Mutating an antibody Fv against a DUF2849 domain-containing protein

The chemical problem at this site is that small hydrophobic patches lie among charged and polar side chains, spread over a helix, short strands and loops. A binder has to cover the former without stranding the latter away from water or a hydrogen-bond partner. The target is a DUF2849 domain-containing protein from a Rhodospirillaceae bacterium. All structures and outcomes here come from computer modelling, not from bench measurements.

Target sequence: MSIRTSRIPAENTAQAITANRLSDGSVIYLTAKDNWSERIEDCQSAPDPQAAKVLLHQAQRHAANGHVVGPYLFKIEHENGTPVALGRREIIRTRGPSVGTDLKRPI

Starting Fv: VH: EVQLVQSGAEVKKPGESLKISCKGSGYTNLDLYYHWVRQAPGQRLEWMGSIYEKNGEPAYNQKFKDRFVFSLDTSVSTAYLQISSLKAEDTAVYYCARGVYLTMLYWGQGTTVTVSS VL: DIQMTQSPSSVSASVGDRVTITCSASQGIDDYLNWYQQKPGKAPKLLIYHASYLLSGVPSRFSGSGSGTDFTLTISSLQPEDFATYYCQYSYEDTVTFGGGTKLEIK

This is the structural model for those sequences.
């Protein structure tokens, strides 16, 4: 008997990288080609903890080279093939404020 | 657990074609790269190129821009390497690998291809 | 094109020895260098990524160092299971180059 299922393993959290661009402070996301995009749709996801560590260390090189500030892993899931941030802070960040009218909290 | 399982050994004659499959397990293959790496007997590893799982866009090492085609069937989590117009110099073990950009985390067992007249 | 020079091409050593393998790139690149181990008849296995990060599950006797053009892989106390060929891998502009390999033989 075969069972068709689209189960995502619960123990493998999908994670991606966000940071801020040093030159203008924009919210950016690490892409699959080791560059950055302001669009979360372009982010590289890591489907398991080992891939997530590699992705994080890949992002940290950009901070060491002075291109980005504060890279970190955040949780995502996919809705109809589109990455969606998990958690209120990360959802707010995806809106990419273009002006300082809603001042971000310093951390 | 990520596993990559490749199709079995091939024995071919010059001028023939073949297609190697590399089947990945689970949904963990969504946004990573598949890589193809060959190793002729007694020689170094040689990177042939990659294909991005999300959009199917291949990138070839310049040496392998002719006669070698990468493809995907994401519905069955499988990457393919097709080689046409086989030459004796194509005799090698062909590996698929999967990883974050250009870091190859997971490797298939290899497919031995022998091309002899 | 980036050329990789890996040395020595082979080395014979005793159990317990400290072994150092080097890899040099023809031009500078950050720490975009990985180390792989390949045992006879087996697929390569990632040991170290981005010059110095040890992959989870790899024994701590393995370490990597270097940046720019010159990189080393060190095995601090050689074990019988370390008999293998070791490859460095550079990455640049979406391409990958492997070194020529170092065959490590146990005396």
């Amino acid at each position: 008997m075969s069972i068709r299922t689209s189960r995502i393993p619960a123990e493998n959290t999908a994670q991606a990288i966000t940071a801020n661009r040093l030159s203008d402070g924009s919210v950016i996301y690490l892409t699959a080609k080791d560059n950055w995009s302001e669009r979360i749709e372009d982010c590289q996801s890591a489907p398991d903890p080992q891939a997530a560590k590699v992705l994080l260390h890949q992002a940290q090189r950009h901070a060491a080279n002075g291109h980005v500030v504060g890279p970190y892993l955040f949780k995502i899931e996919h809705e109809n093939g589109t990455p969606v941030a998990l958690g209120r802070r990360e959802i707010i960040r995806t809106r990419g404020p273009s002006v300082g009218t809603d001042l971000k909290r310093p951390i | 657990e990520v596993q990559l399982v490749q199709s079995g050994a091939e024995v071919k004659k010059p001028g023939e074609s073949l297609k190697i499959s590399c089947k990945g397990s689970g949904y963990t293959n969504l946004d990573l790269y598949y890589h193809w790496v060959r190793q002729a007997p007694g020689q170094r590893l040689e990177w042939m190129g990659s294909i991005y799982e999300k959009n199917g866009e291949p990138a070839y090492n310049q040496k392998f821009k002719d006669r070698f085609v990468f493809s995907l069937d994401t519905s069955v989590s499988t990457a393919y390497l097709q080689i046409s117009s086989l030459k004796a110099e194509d005799t090698a073990v062909y590996y698929c690998a999967r990883g974050v950009y250009l870091t190859m985390l997971y490797w298939g067992q290899g497919t031995t291809v022998t091309v002899s007249s | 094109d980036i050329q990789m020079t890996q040395s020595p091409s082979s080395v014979s050593a005793s159990v317990g020895d400290r072994v150092t393998i080097t890899c040099s790139a023809s031009q500078g690149i950050d720490d975009y260098l990985n180390w792989y181990q390949q045992k006879p008849g087996k697929a390569p296995k990632l040991l170290i990524y981005h010059a110095s990060y040890l992959l989870s599950g790899v024994p701590s006797r393995f370490s990597g160092s270097g940046s720019g053009t010159d990189f080393t892989l060190t095995i601090s106390s050689l074990q019988p299971e370390d008999f293998a060929t070791y490859y460095c891998q550079y990455s640049y502009e979406d391409t990958v180059t492997f070194g020529g390999g170092t065959k490590l033989e146990i005396k």

Binder residues carry H: for the heavy chain or L: for the light chain, numbered sequentially along each chain instead of by an antibody scheme. Residues without a prefix belong to the target. Each candidate is built on the running best and compared with it.

The first candidate combines H:p.Lys54Arg and H:p.Tyr101Leu, and is favored by the calculation. In CDR-H3, H:Tyr101 lay against Lys33 and Asp34, whereas leucine keeps Asp34 and reaches Leu55 and Gln58 on the helix. A branched aliphatic side chain plausibly suits that partly hydrophobic surface better. In CDR-H2, the arginine moves a hydrogen bond from the backbone of Glu41 to that of Gly81. Neither mutation is isolated, and both are carried forward.

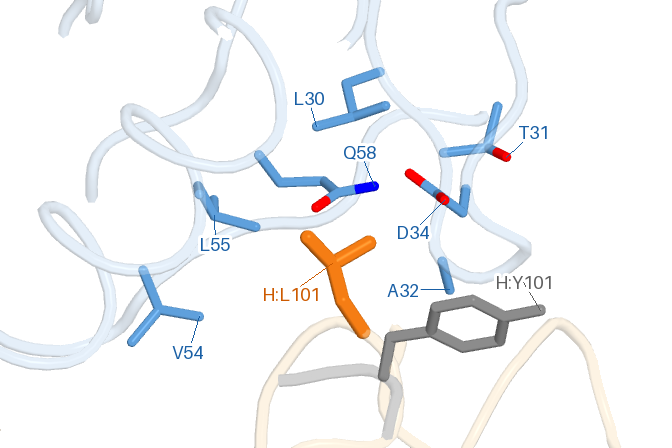
H:p.Tyr101Leu near Asp34, Leu55 and Gln58, with the old side chain in gray, the new one in orange and target residues in blue. In every panel, a dashed line is a polar contact in that particular model; the description keeps to bonds found in a majority of the models.

H:p.Thr28Ile with L:p.Asp31Asn is predicted to be tolerated, with no gain. H:28, in CDR-H1, only grazes Glu11 and Asn12 with either side chain. In CDR-L1, asparagine gives up the salt bridge to Arg61 but still rests against it, suggesting that this exposed charge pair is dispensable. The running best stays.

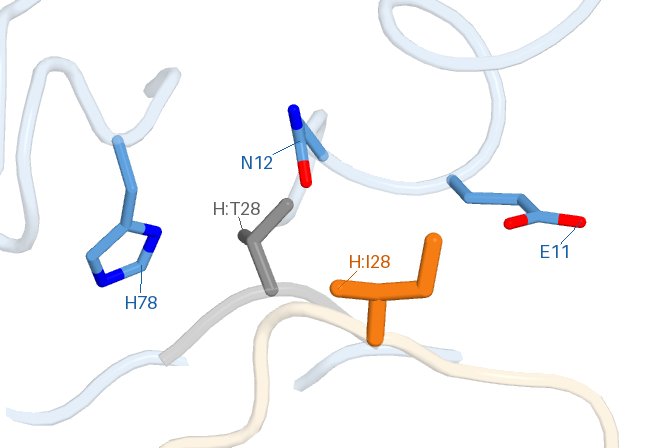
H:p.Thr28Ile with Glu11, Asn12 and His78.

The calculation is indifferent to H:p.Asp31Asn plus H:p.Tyr33Ser, both in CDR-H1. H:31 trades a hydrogen bond from its backbone to Gln44 for bonds to the backbones of Glu41 and Cys43, while serine loses the tyrosine's contact with Ala32. Gains and losses may cancel, and neither mutation is kept.

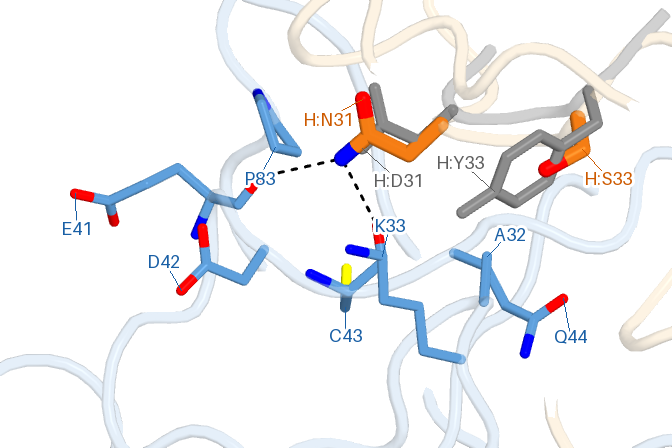
H:p.Asp31Asn and H:p.Tyr33Ser with Ala32, Glu41, Cys43 and Gln44.

H:p.Tyr106Asn together with L:p.His50Ser is expected to hurt. H:Tyr106, at the end of CDR-H3, covered Pro47 and hydrogen-bonded to Asp48, and asparagine holds neither. In CDR-L2, serine finds a hydrogen bond to Arg61 but abandons the histidine's contacts with His57 and Gln58. Removing both rings probably costs more than the new polar contacts repay.

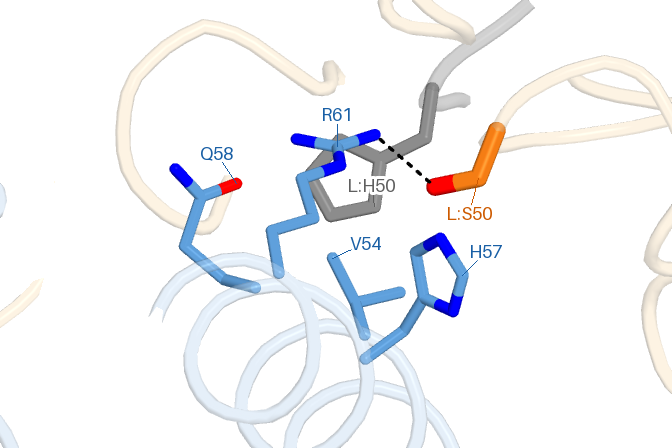
L:p.His50Ser with His57, Gln58 and Arg61.

A candidate carrying H:p.Leu32Phe, H:p.Thr103Pro, H:p.Leu105Gly and L:p.Tyr53Ser is far inferior by the score. The original residues touched Gln44, Val54 (faintly), Ala51 and His57, respectively. The mutant cannot be placed reliably on the target, so it offers no new contacts to read. Proline and glycine could distort CDR-H3, but that is a guess from general chemistry.

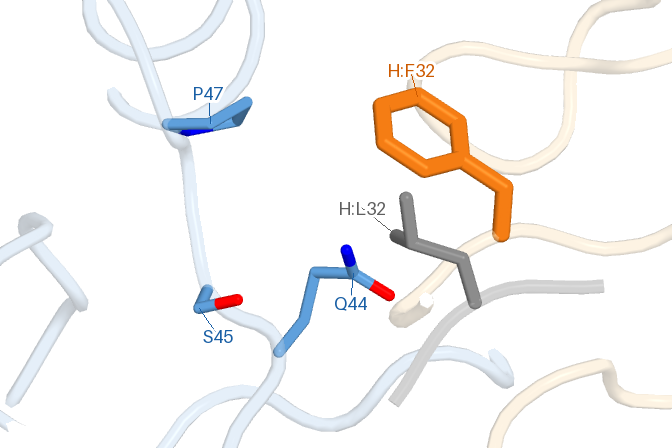
H:p.Leu32Phe with Gln44, Ser45 and Pro47.

H:p.Leu30Arg and L:p.Tyr53Trp come out level by the score. The CDR-H1 arginine reaches Gly81, where leucine only brushed His78. In CDR-L2, tryptophan lies against His57 just as tyrosine did, so the larger ring seems to add little. Both are set aside.

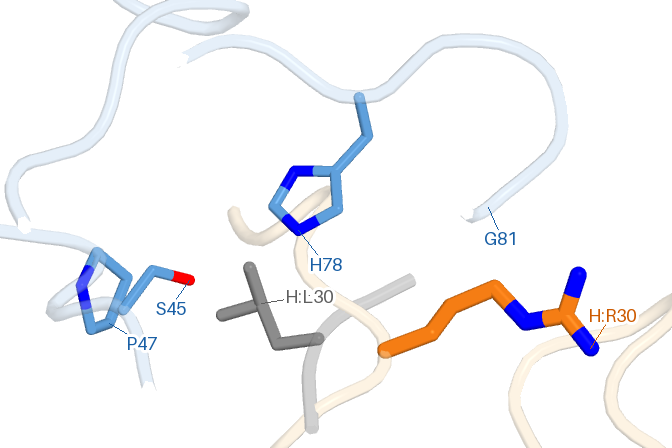
H:p.Leu30Arg with His78 and Gly81.

The combination of H:p.Thr28Phe, H:p.Asn29Ser, H:p.Arg54Lys and L:p.Asp31Asn is predicted to be advantageous. H:Asn29 hardly met the target, but the shorter serine hydrogen-bonds to Ser45 and His78, and nearby H:Tyr27 settles against Ala14, Pro47 and His78. H:Phe28 itself only skims His78. The restored H:Lys54 returns to the Glu41 backbone, and L:Asn31 exchanges the Arg61 salt bridge for a hydrogen bond to Gln58. A closer fit of CDR-H1 is a reasonable explanation, though the credit cannot be divided. This becomes the running best, with all its mutations carried forward.

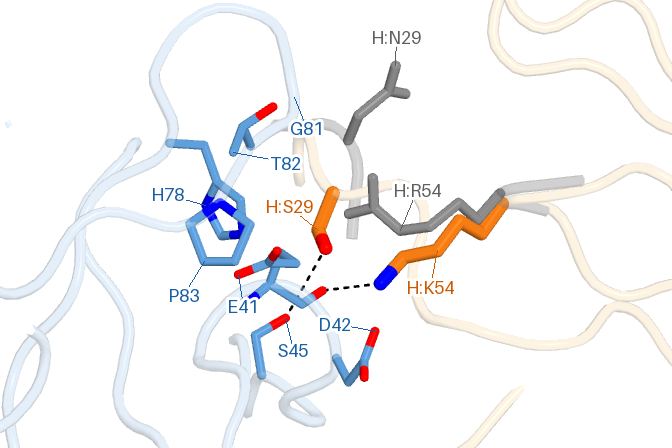
H:p.Asn29Ser and H:p.Arg54Lys with Glu41, Ser45, His78 and Gly81.

H:p.Tyr27Asp, H:p.Ser29Glu, H:p.Leu32Ala and L:p.Tyr53Phe are together expected to make little difference. Aspartate loses the contacts of H:Tyr27, and H:Asp31 lets go of Ser45. However, H:Glu29 still bonds to His78 and, through its backbone, to Ser45, while H:Leu30 takes up Pro47. H:32 remains marginal, and L:Phe53 keeps His57. CDR-H1 apparently has more than one workable arrangement. The running best is unchanged.

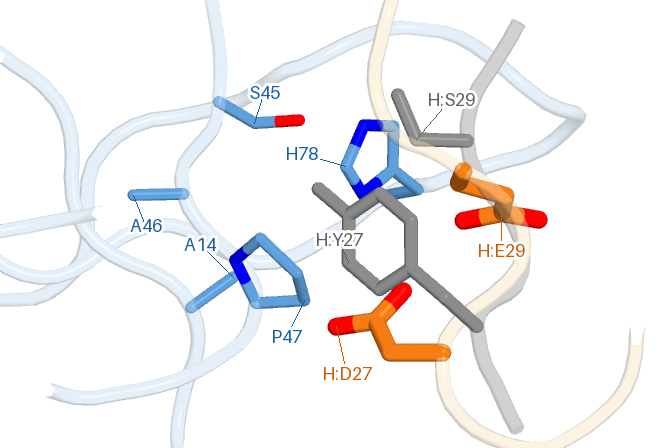
H:p.Tyr27Asp and H:p.Ser29Glu with Ala14, Ser45, Pro47 and His78.

The calculation disfavors H:p.Val100His, H:p.Leu101Lys, L:p.Tyr32Ile and L:p.Tyr49Ser as a set. Histidine retains the valine's helix contacts and adds hydrogen bonds, but lysine turns toward Lys33, leaving the patch around Leu30, Val54 and Leu55 that leucine covered. L:Ile32 touches Arg61 and cannot replace the tyrosine's hydrogen bond to Asp34. At framework position L:49, serine loses His57 and scarcely reaches Val54. The whole binder shifts, plausibly because so much hydrophobic cover is gone.

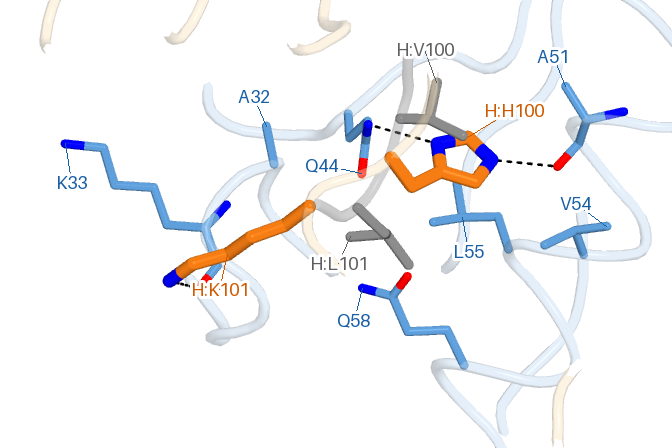
H:p.Val100His and H:p.Leu101Lys with Lys33, Gln44, Ala51, Val54 and Leu55.

H:p.Leu32Tyr, H:p.Lys54Tyr, H:p.Tyr106Val and L:p.Tyr49Phe are predicted to be severely damaging in combination. No trustworthy binding arrangement emerges. The mutations remove the groups that hydrogen-bonded to Glu41 (H:54), Asp48 (H:106) and His57 (L:49), and enlarge the barely engaged H:32. Any of these could contribute.

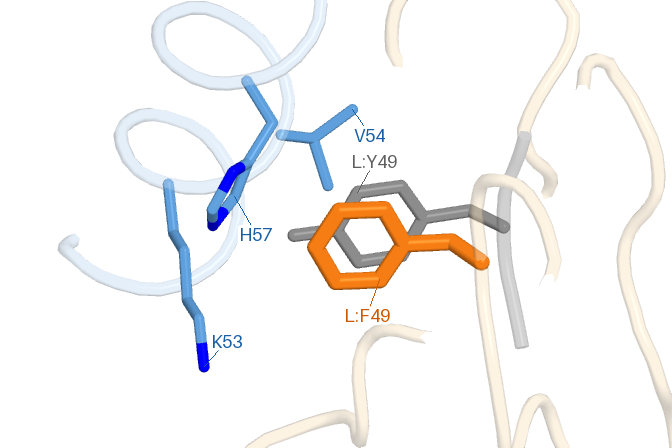
L:p.Tyr49Phe with Lys53, Val54 and His57.

A candidate with H:p.Lys54Arg, H:p.Leu101Tyr, L:p.Asn31Glu and L:p.Ser56Arg is strongly disfavored by the calculation. H:Tyr101 goes back to Lys33 and Asp34, giving up the helix. In CDR-L2, arginine loses the serine's hydrogen bond to Lys53 and brings a like charge near it. H:Arg54 bonds to the Glu41 and Cys43 backbones and L:Glu31 forms a salt bridge with Arg61, yet these do not rescue the design. The result fits a preference for leucine over tyrosine at H:101 without proving it.

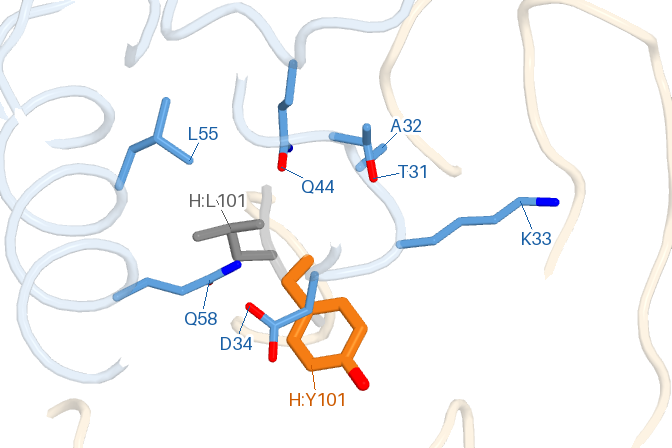
H:p.Leu101Tyr with Lys33, Asp34, Leu55 and Gln58.

H:p.Asp31His, H:p.Tyr33Phe, H:p.Leu101Met and L:p.Asn31Tyr are jointly expected to hurt badly. H:His31 leaves Gln44 and Ser45 for Glu41, Cys43 and Pro83, and H:Phe33 moves closer to Ala32 and Lys33. Methionine keeps Leu30, Asp34 and Gln58 but misses Val54 and Leu55, so hydrophobicity alone may not be enough at H:101. L:Tyr31 stays on Arg61 without the Gln58 hydrogen bond.

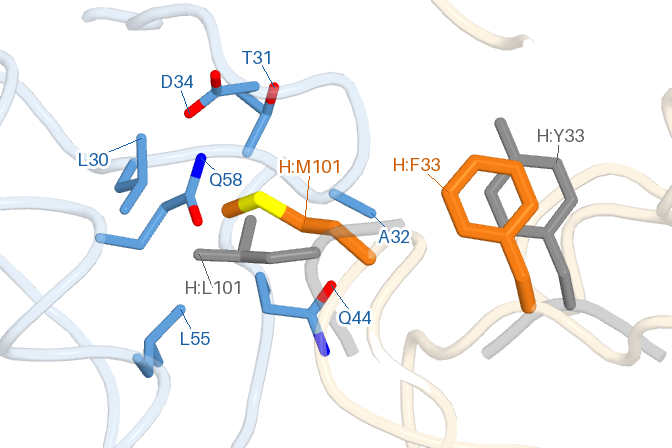
H:p.Leu101Met and H:p.Tyr33Phe with Leu30, Ala32, Asp34, Leu55 and Gln58.

With H:p.Phe28Asn, H:p.Val100Gln, H:p.Tyr106Lys and L:p.Tyr49Ile, the design is much inferior by the score. The modelled complex is too uncertain to interpret. H:Phe28 had little contact to lose, so suspicion falls on the polar replacement for a valine facing Ala51, Val54 and Leu55, and on removing the tyrosines that held Pro47, Asp48 and His57.

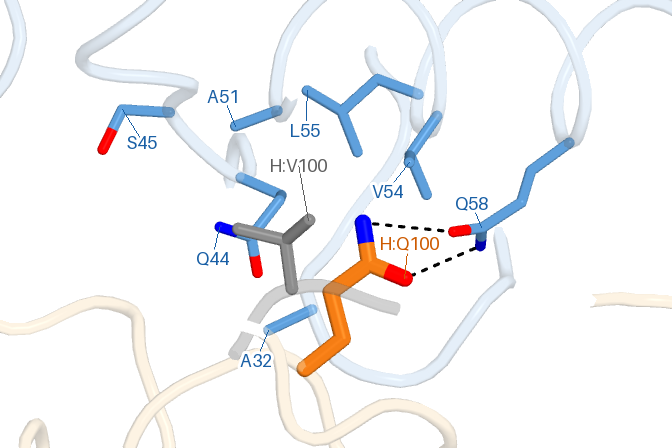
H:p.Val100Gln with Gln44, Ala51, Val54 and Leu55.

The set H:p.Phe28Tyr, H:p.Val100Tyr, L:p.Asn31Ile and L:p.Ser56Asp is predicted to be highly damaging. H:Tyr100 loses Val54 and spreads onto Ala46 and Pro47, while H:Val2 and H:Tyr27 come off Pro47, which suggests crowding. H:Tyr28 remains peripheral, and L:Ile31 keeps Arg61 but drops the Gln58 hydrogen bond. A new salt bridge from L:Asp56 to Lys53 does not make up the difference.

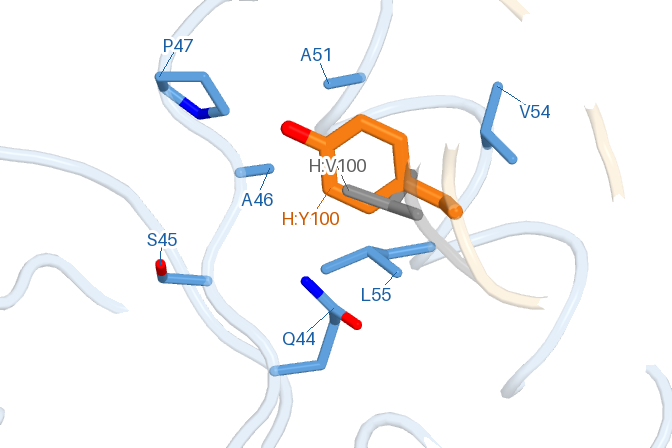
H:p.Val100Tyr with Ala46, Pro47, Ala51, Val54 and Leu55.

H:p.Tyr52Val, H:p.Leu101Ile, L:p.Asn31Thr and L:p.His50Val are predicted to be tolerated, though no improvement. Isoleucine preserves most of the leucine's contacts, including Leu55, and adds Ala32 and Gln44. L:Val50 covers His57 and Gln58, so a ring seems unnecessary there. L:Thr31 loses Gln58 but bonds to Arg61 through its backbone, and H:Val52 in CDR-H2 lets go of Ala32. The running best stays.

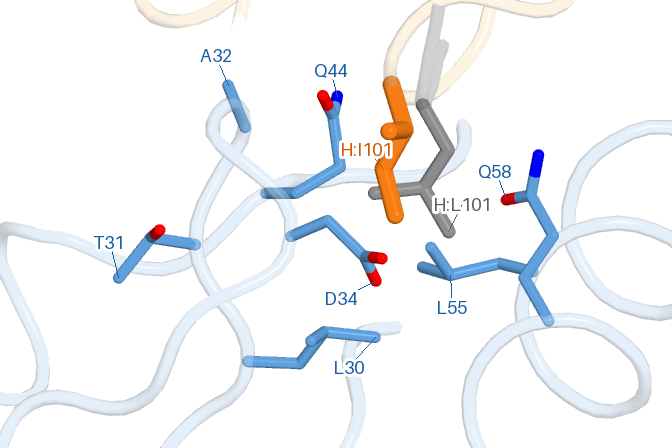
H:p.Leu101Ile with Leu30, Ala32, Gln44, Leu55 and Gln58.

Pairing H:p.Asp31Tyr with H:p.Leu105Ile is disfavored by the calculation. Isoleucine touches Ala51 as leucine did, so the visible change is in CDR-H1. The tyrosine gives up the aspartate's hydrogen bonds to Ser45 and extends to His78, Gly81 and Pro83, while H:Tyr27 and H:Ser29 lose their packing against His78. The ring may be getting in its neighbors' way.

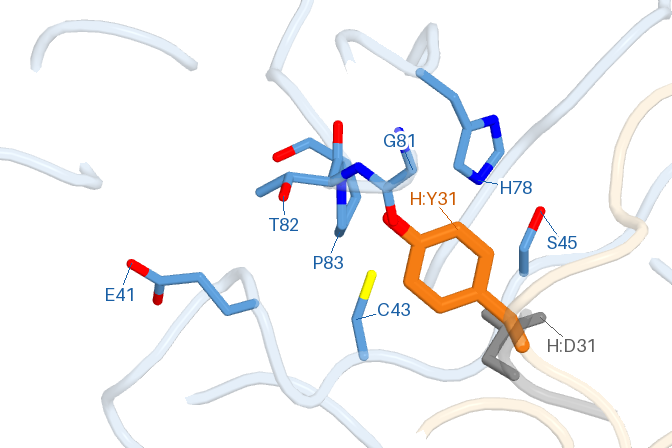
H:p.Asp31Tyr with Ser45, His78, Gly81 and Pro83.

H:p.Thr103Val plus L:p.Glu93Trp is expected neither to help nor to hurt. Valine firms up a faint contact with Val54, and the CDR-L3 tryptophan reaches Lys33 where glutamate had no stable partner. H:Tyr27 meanwhile loses His78. The contacts do not clearly explain why the added packing brings no gain, and the pair is not kept.

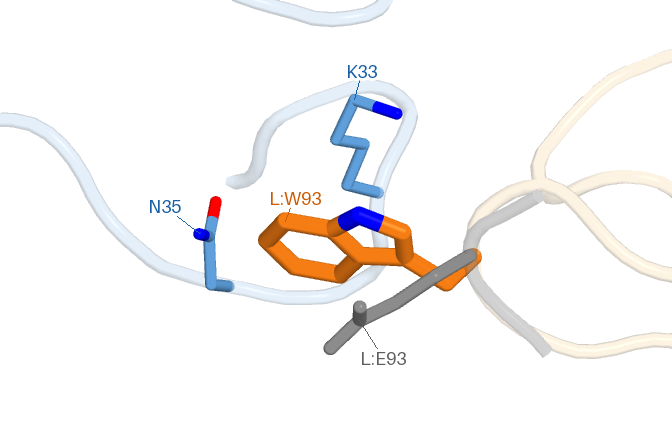
L:p.Glu93Trp with Lys33 and Asn35.

The overall best is therefore the seventh candidate, which differs from the start by H:p.Thr28Phe, H:p.Asn29Ser, H:p.Tyr101Leu and L:p.Asp31Asn. It is superior to the start by the score and its interface is modelled with confidence, although real binding is untested.

Final Fv: VH: EVQLVQSGAEVKKPGESLKISCKGSGYFSLDLYYHWVRQAPGQRLEWMGSIYEKNGEPAYNQKFKDRFVFSLDTSVSTAYLQISSLKAEDTAVYYCARGVLLTMLYWGQGTTVTVSS VL: DIQMTQSPSSVSASVGDRVTITCSASQGIDNYLNWYQQKPGKAPKLLIYHASYLLSGVPSRFSGSGSGTDFTLTISSLQPEDFATYYCQYSYEDTVTFGGGTKLEIK

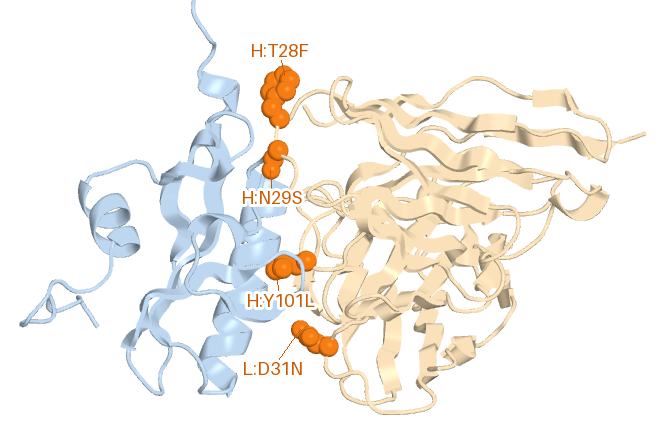
The final complex, with the target in pale blue, the binder in pale orange and side chains that differ from the start as orange spheres.

Since the mutations always come in groups, what this target wants is an inference from patterns. The predictions favor compact, branched aliphatic side chains at the center: valine at H:100 against Ala51, Val54 and Leu55, and leucine or isoleucine at H:101 spanning Leu30 and Leu55. They favor tyrosines at H:106, for Pro47 and Asp48, and at L:49, for Val54 and His57, where a ring and a hydroxyl can work together. Every candidate that replaces H:Val100 or either of those tyrosines falls behind.

Around that center, the predictions favor a hydrogen-bonding residue at H:29 facing Ser45 and His78, aspartate or asparagine at H:31, a small polar residue at L:31 and serine at L:56, while any of the aromatics tried will serve at L:53. They argue against rings at H:31, bulky or polar residues at H:100, side chains at H:101 that leave Leu55 uncovered, and trading central packing for salt bridges at the rim.